Fitting a minibinder to SigE

The target is the ECF RNA polymerase sigma factor SigE.

Target sequence: MPLDAEDISRLYADHARGVLRFCARRTFDAETAVDLVAEVFALAFEQRRTFRGSVEAERVGWLYGIARNVVGTHHRRGDVHRRAVARLGVERRELRPEEFERIEELAGLAELRARVAAAMTTLPADQREAVRLRVVDELDYPEVAQRTGVSEQTVRARVSRGLRALERQLDTGPPSTGAGRA

Starting minibinder sequence: GKEEVRKRLRSILDAARATNGNATYEEFKSFLAQAQSVYNSGKAKGELTDESDDLYIDIIAYLVHNVLYSKE

The two are predicted to dock like this:
Amino acid sequence: MPLDAEDISRLYADHARGVLRFCARRTFDAETAVDLVAEVFALAFEQRRTFRGSVEAERVGWLYGIARNVVGTHHRRGDVHRRAVARLGVERRELRPEEFERIEELAGLAELRARVAAAMTTLPADQREAVRLRVVDELDYPEVAQRTGVSEQTVRARVSRGLRALERQLDTGPPSTGAGRA
Amino acid sequence: GKEEVRKRLRSILDAARATNGNATYEEFKSFLAQAQSVYNSGKAKGELTDESDDLYIDIIAYLVHNVLYSKE
Repeated sequence: MPLDAEDISRLYADHARGVLRFCARRTFDAETAVDLVAEVFALAFEQRRTFRGSVEAERVGWLYGIARNVVGTHHRRGDVHRRAVARLGVERRELRPEEFERIEELAGLAELRARVAAAMTTLPADQREAVRLRVVDELDYPEVAQRTGVSEQTVRARVSRGLRALERQLDTGPPSTGAGRA
Repeated sequence: GKEEVRKRLRSILDAARATNGNATYEEFKSFLAQAQSVYNSGKAKGELTDESDDLYIDIIAYLVHNVLYSKE
């Protein structure tokens, strides 16, 4: 069913904090994350009549679909913009208390992120590229194949090999009894 | 059997996706541990299929996305 303005207001009241967390995890700049939240809800309002679900989980998933698109667009524009913003952000960054809280919540992943990022650099270049495009940028297999100039079958194999290599770095449990052997 | 392995892996993938990219570190560890347990048990029993492999790769892909996407 299409959503009305009151539905969007309710989504904002119930989910703006979650959307802020989503954006903050995916941007380095807390002020940018706040701006992106505003854009997410502006787009949700503009697109409210295109929603076709009927239950709350579908509404929330739809909202985060918009958020994912907003962050993705920012990252594509932000390669150039982020160079300028990162330079300015280093000199001018300010964190608000709620944005600081979000960064602290993400801290539990910091070591894991460092290990996985390091493992990414050790992948063969073709596997690293395929994993980045398919997994990080979330392009579908046909689009990755088009960009890399190889078949979808080859893309799937590269992604699978790369992800199995990275899997060892996801495991934070006790030392392996054999399964995690190099 | 093979059908049960696929159903369990799909359930884990669906639960991970339901976090909408907001999984905490503890949820991340829980999804990973569950997926590895189901997959490794199925491998030991000869109960994996191509679909089970694809579902497992999709779970790992989702977890890696949540770790790496917010990189600089």

All structures here are predicted, and each outcome comes from comparing computed interfaces, not from measurement.

Q: What does Ile60→Tyr/Ser70→Gln do to the starting binder?

A: The mutant scores far below the start, which remains the incumbent, or best design so far. Ile60, in the binder's third helix, rests against the target's Leu163 and Glu167, and Ser70, in the tail, touches target Arg26. The mutant cannot be placed reliably. A bulky tyrosine may not fit where isoleucine does, but either edit could be responsible.

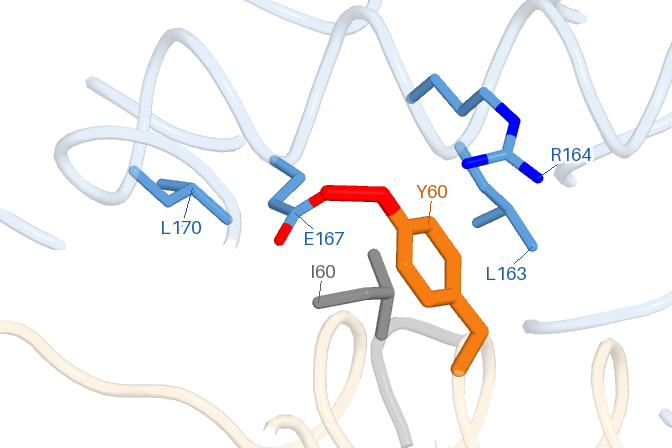
Ile60→Tyr, with the old side chain in gray, the new one in orange, and target Leu163, Arg164, Glu167 and Leu170 in blue. Throughout, dashed lines are the polar contacts of just the one model drawn; a bond that most other predictions lack is treated as absent in the text.

Q: How does Tyr39→Asp, in the binder's second helix, compare?

A: It scores far below the incumbent. Tyr39 hydrogen-bonds to the target's Arg164. Aspartate might seem a natural partner for arginine, but it is much shorter and may not reach. With no dependable model of the new complex, that remains a guess.

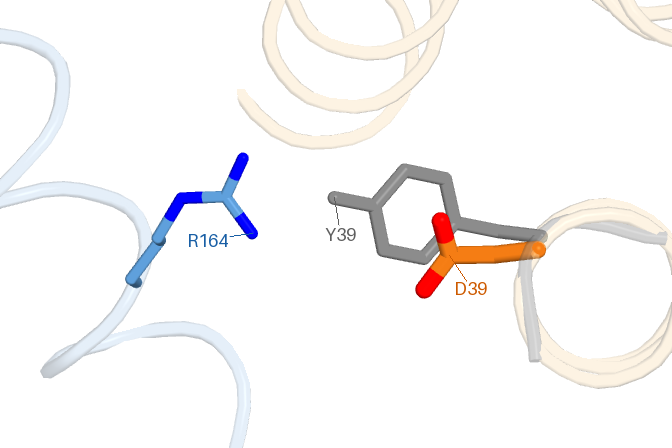
Tyr39→Asp near target Arg164, with the mutant laid onto the earlier pose.

Q: And Tyr56→Lys, in the third helix?

A: This too lands far below. Tyr56 lies against the target's Glu167 and hydrogen-bonds to it, whereas the lysine mutant finds no convincing placement. An opposite charge is apparently no substitute for a rigid ring that supplies both a contact surface and a well-positioned hydroxyl.

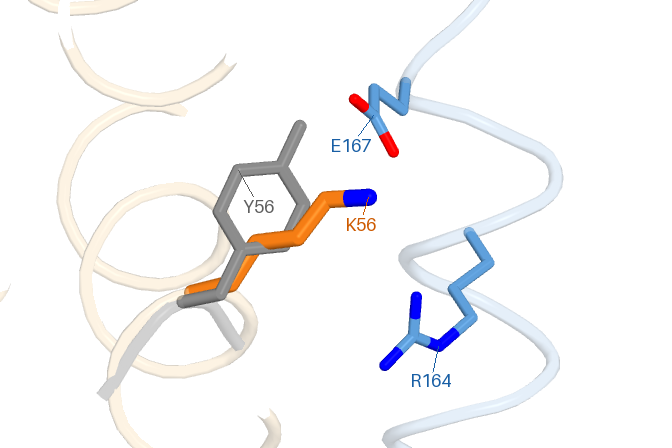
Tyr56→Lys near target Arg164 and Glu167, with the mutant laid onto the earlier pose.

Q: What follows from Asn22→Ile, in the loop before the second helix?

A: The mutant scores below the incumbent. Asn22 hydrogen-bonds to the target's Tyr64 and to the backbone of its Gly18 and Phe22. An isoleucine side chain cannot make such bonds, and here it only grazes target Leu109. The binder shifts, and its neighboring backbone loses hydrogen bonds to target Arg25 and Arg26, which probably adds to the cost.

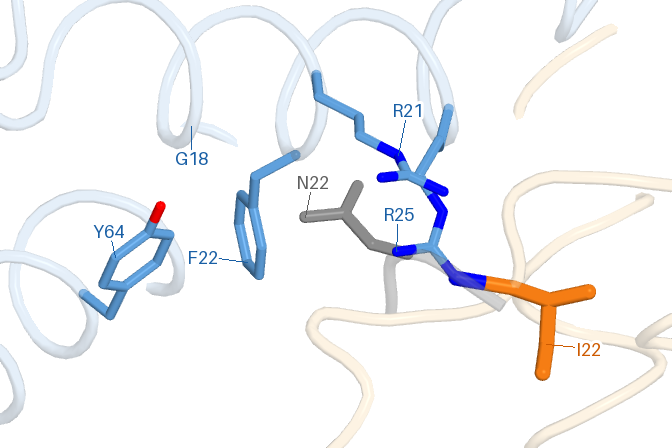
Asn22→Ile with target Gly18, Arg21, Phe22, Arg25 and Tyr64.

Q: Where does His65→Lys/Ser70→Gly, in the third helix and tail, leave the design?

A: About level with the incumbent, so neither edit is kept. His65 hydrogen-bonds to the backbone of the target's Val135 and Val136, while lysine forms a salt bridge with target Glu138. Gly70 gives up serine's contact with target Arg26. The binder moves, gaining contacts at target Glu105 and losing some from the loop before its second helix, so gains and losses may cancel.

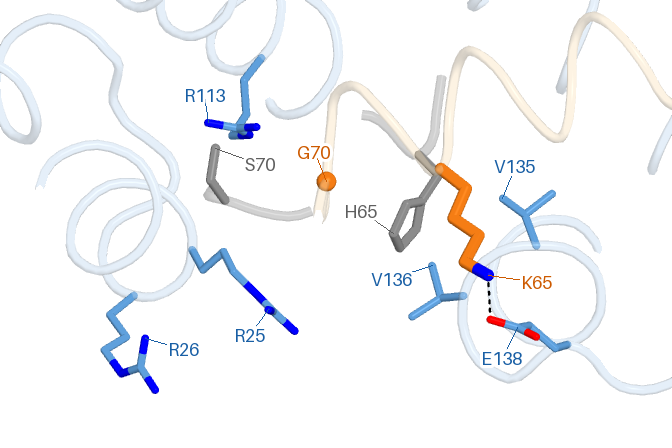
His65→Lys/Ser70→Gly with target Arg25, Arg26, Arg113, Val135, Val136 and Glu138.

Q: What happens with Ile57→Asp, in the third helix?

A: It scores above the incumbent and takes its place. Ile57 merely leans on the target's Ser160 and Arg164. Aspartate hydrogen-bonds to the serine and forms a salt bridge with the arginine. The likely lesson is that this polar, positively charged spot is better met by a carboxylate than by a hydrocarbon.

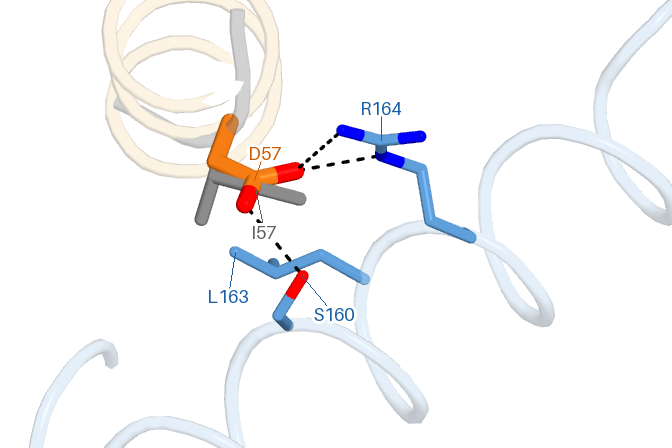
Ile57→Asp with target Ser160, Leu163 and Arg164.

Q: On that design, how does Tyr56→Arg/Asp57→Tyr fare?

A: The pair falls far below the incumbent. It removes both Tyr56's contact with the target's Glu167 and Asp57's bonds to target Ser160 and Arg164, and no trustworthy arrangement emerges. This echoes the lysine at position 56, though the effects of the two edits cannot be separated.

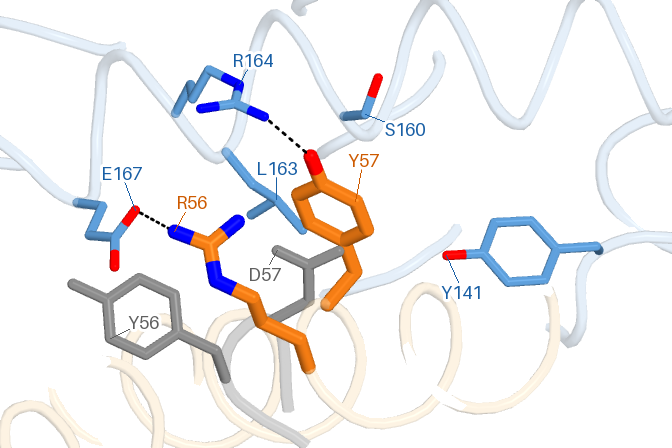
Tyr56→Arg/Asp57→Tyr with target Tyr141, Ser160, Leu163, Arg164 and Glu167.

Q: What about Glu26→Ser, early in the binder's second helix?

A: It scores about the same and is set aside. Glu26 has no stable contact with the target. In a shifted pose, serine hydrogen-bonds to target Glu105 through both backbone and side chain, and the binder's Tyr25 settles against that glutamate too. New hydrogen bonds evidently do not guarantee a better predicted interface.

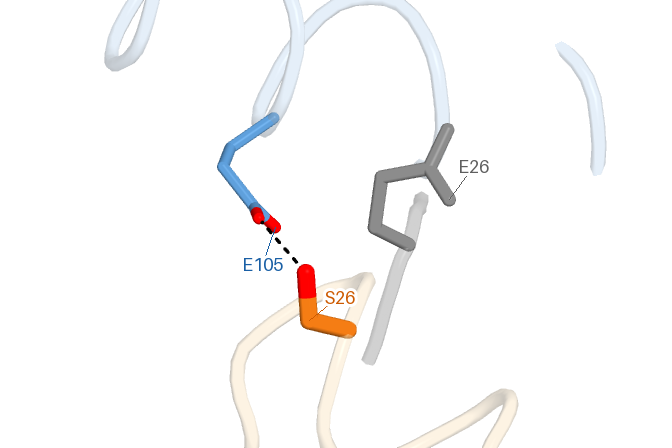
Glu26→Ser beside target Glu105.

Q: What comes of Phe28→Val/Glu72→Gln, in the second helix and at the binder's C-terminus?

A: This mutant scores far above the incumbent, and both edits carry forward. Phe28 presses on the target's Leu112, which the smaller valine hardly reaches. Glu72 brushes target Arg132, while Gln72 lightly meets target Arg102, Glu105, Leu106 and Leu109.

The larger changes lie elsewhere. The binder repositions, its Lys29 hydrogen-bonding to the backbone of target Leu170 and Asp171 and its Leu32 meeting that aspartate. It gives up loop hydrogen bonds to target Arg25, along with the bond from its Tyr39 to target Arg164. The new seating may explain the gain, but neither edit can be credited alone.

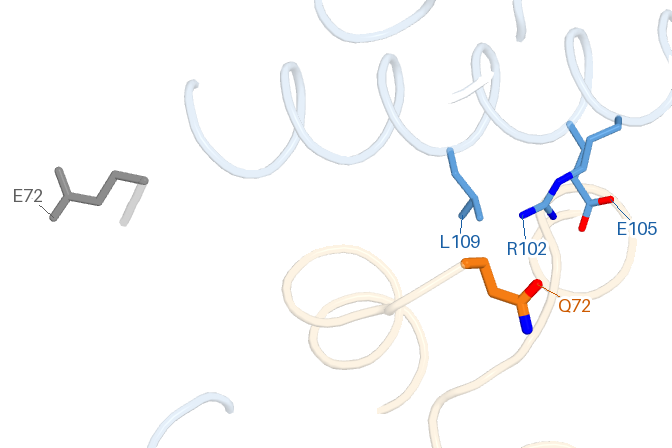
Glu72→Gln near target Arg102, Glu105 and Leu109, with the old binder laid onto the new pose.

Q: How does the new incumbent respond to Ile60→His?

A: The result is far below it. Ile60 still sits against the target's Leu163 and Glu167, and with histidine the complex cannot be modelled with confidence. A flat, polar ring seems a poor replacement for a branched aliphatic side chain, and this time no second edit clouds the comparison.

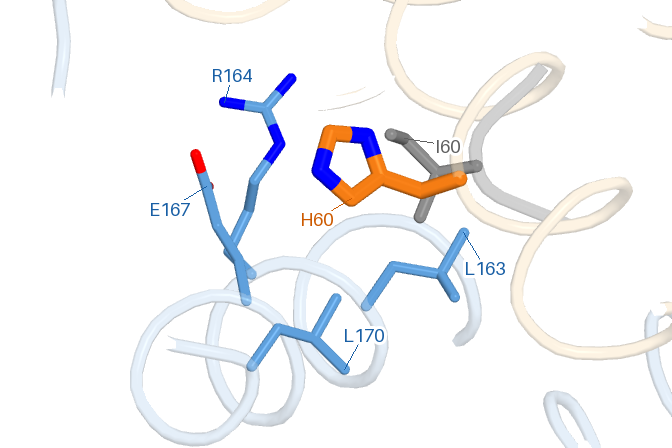
Ile60→His with target Leu163, Arg164, Glu167 and Leu170.

Q: What is the effect of Asp57→Gln/Val67→Ile, both in the third helix?

A: Together they score below the incumbent. Neutral Gln57 hydrogen-bonds to the target's Tyr141 but lacks aspartate's bonds to target Ser160 and Arg164. Ile67 keeps valine's packing against target Leu112 and Arg113, trades Leu170 for Val116, and loses the backbone hydrogen bond to Arg113. The missing salt bridge is a plausible cause, although the second edit and a shift in pose may also matter.

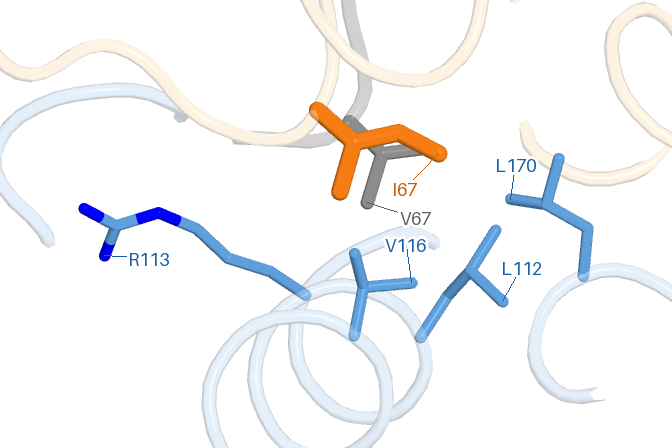
Val67→Ile among target Leu112, Arg113, Val116 and Leu170, with the old binder laid onto the new pose.

Q: And Tyr69→Gln, at the end of the third helix?

A: The mutant scores on a par with the incumbent, which stays. Tyr69 touches the target's Val136, whereas glutamine finds no lasting partner. The binder's backbone loses hydrogen bonds to target Arg113, while its His65 gains a bond to the backbone of target Val135. The ring at this position appears dispensable.

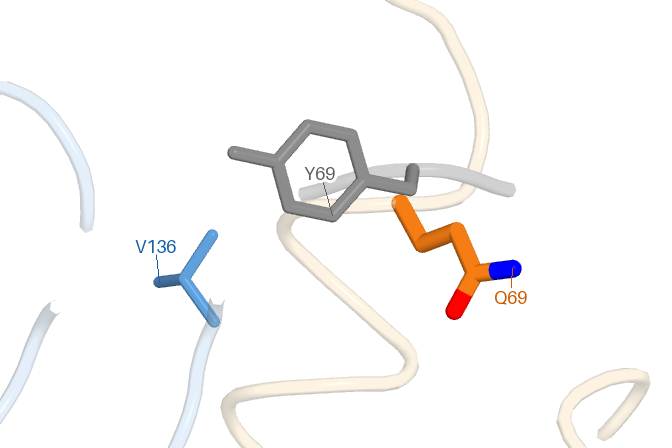
Tyr69→Gln beside target Val136.

Q: Where does Ile60→Glu land?

A: Far below the incumbent. Glutamate keeps isoleucine's contacts with the target's Leu163 and Glu167 and even adds a salt bridge to target Arg164, but it puts a negative charge next to Glu167. The binder shifts, and its Lys29 and Leu32 lose their contacts with target Asp171. Repulsion may contribute, though the tyrosine and histidine mutants suggest a broader need for a compact, nonpolar side chain here.

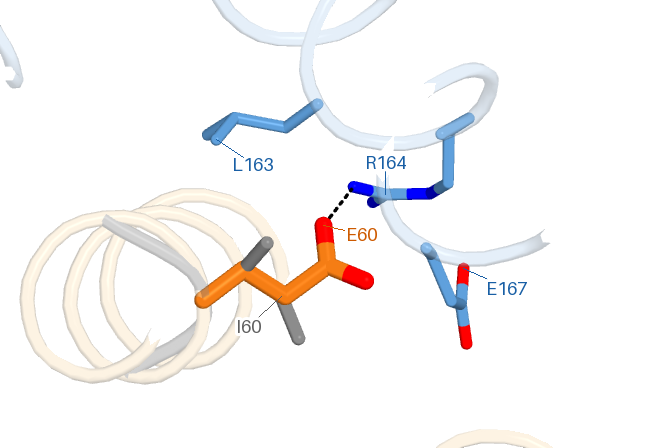
Ile60→Glu near target Leu163, Arg164 and Glu167, with the old binder laid onto the new pose.

Q: What does Glu26→Ser do now that the binder carries Val28 and Gln72?

A: It scores above the incumbent and is carried forward. As before, a glutamate without a steady partner gives way to a serine whose backbone and side chain hydrogen-bond to the target's Glu105. These bonds made no clear difference earlier, so the contacts alone do not explain the gain. Their value may depend on how the rest of the binder is seated.

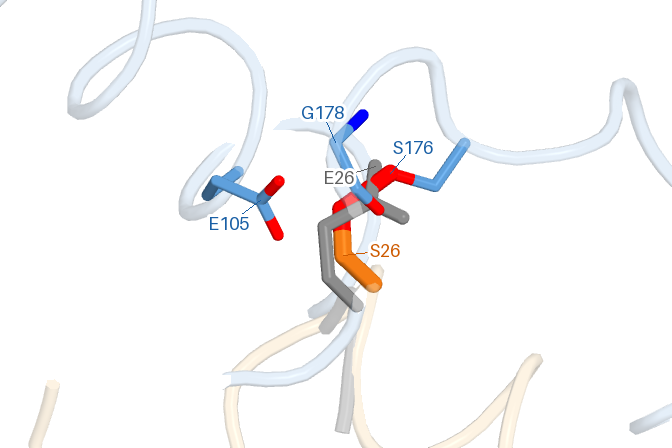
Glu26→Ser with target Glu105, Ser176 and Gly178.

Q: How does Ser26→Tyr/Ala61→Lys, in the second and third helices, compare?

A: It scores roughly even with the incumbent and is not adopted. Tyr26 retains the backbone hydrogen bond to the target's Glu105 and replaces serine's side-chain bond with packing. Ala61 touches target Leu163, while lysine reaches target Val135 and Arg134, close to the arginine's like charge. Both edits may be tolerated, or one may offset the other.

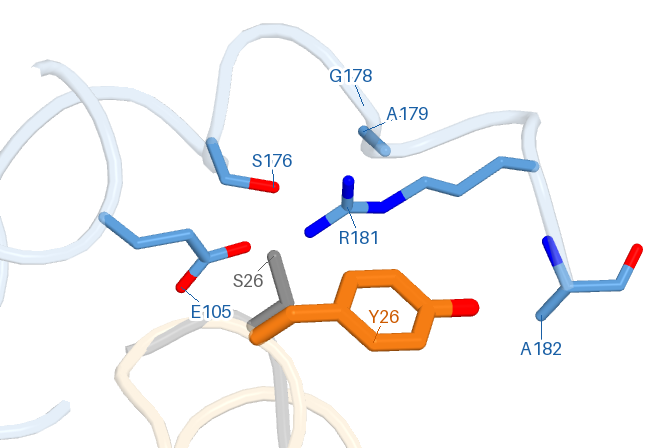
Ser26→Tyr with target Glu105, Ser176, Gly178, Ala179, Arg181 and Ala182.

The best design overall carries Glu26→Ser/Phe28→Val/Ile57→Asp/Glu72→Gln. It scores far above the start, and its interface is predicted with confidence.

Final sequence: GKEEVRKRLRSILDAARATNGNATYSEVKSFLAQAQSVYNSGKAKGELTDESDDLYDDIIAYLVHNVLYSKQ

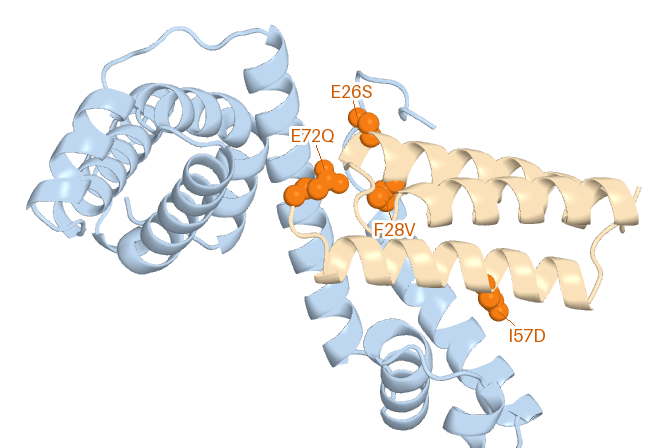
The final complex, with the target in pale blue, the binder in pale orange, and side chains that differ from the start as orange spheres.

The predictions favor a binder whose third helix presents a nonpolar stripe: Ile60 and Ala61 against the target's Leu163, Val64 against target Val135 and Leu166, and Val67 and Leu68 around target Val116. Polar partners flank it. The binder's Tyr56 meets target Glu167, and its Asp57 pairs with target Ser160 and Arg164. Binder Asp54 and Asp58 form modelled salt bridges to target Arg156 and Arg134, though no mutant tests them.

In the second helix, the favored design has Tyr25 and Ser26 at the target's Glu105, with Lys29, Leu32 and Gln36 around target Asp171. Val28 and Gln72 are supported only as a pair, and Ser26 helps only in their company. Position 69 appears to tolerate the loss of its ring.

The predictions argue against aromatic or charged replacements for the binder's Ile60, a positive charge in place of Tyr56, and a return to isoleucine at 57. In the starting pose, they also disfavor aspartate at 39 and isoleucine at 22. Placement seems to matter as much as charge: an acidic side chain reaching the target's Arg164 is favored from binder position 57 and strongly disfavored from position 60.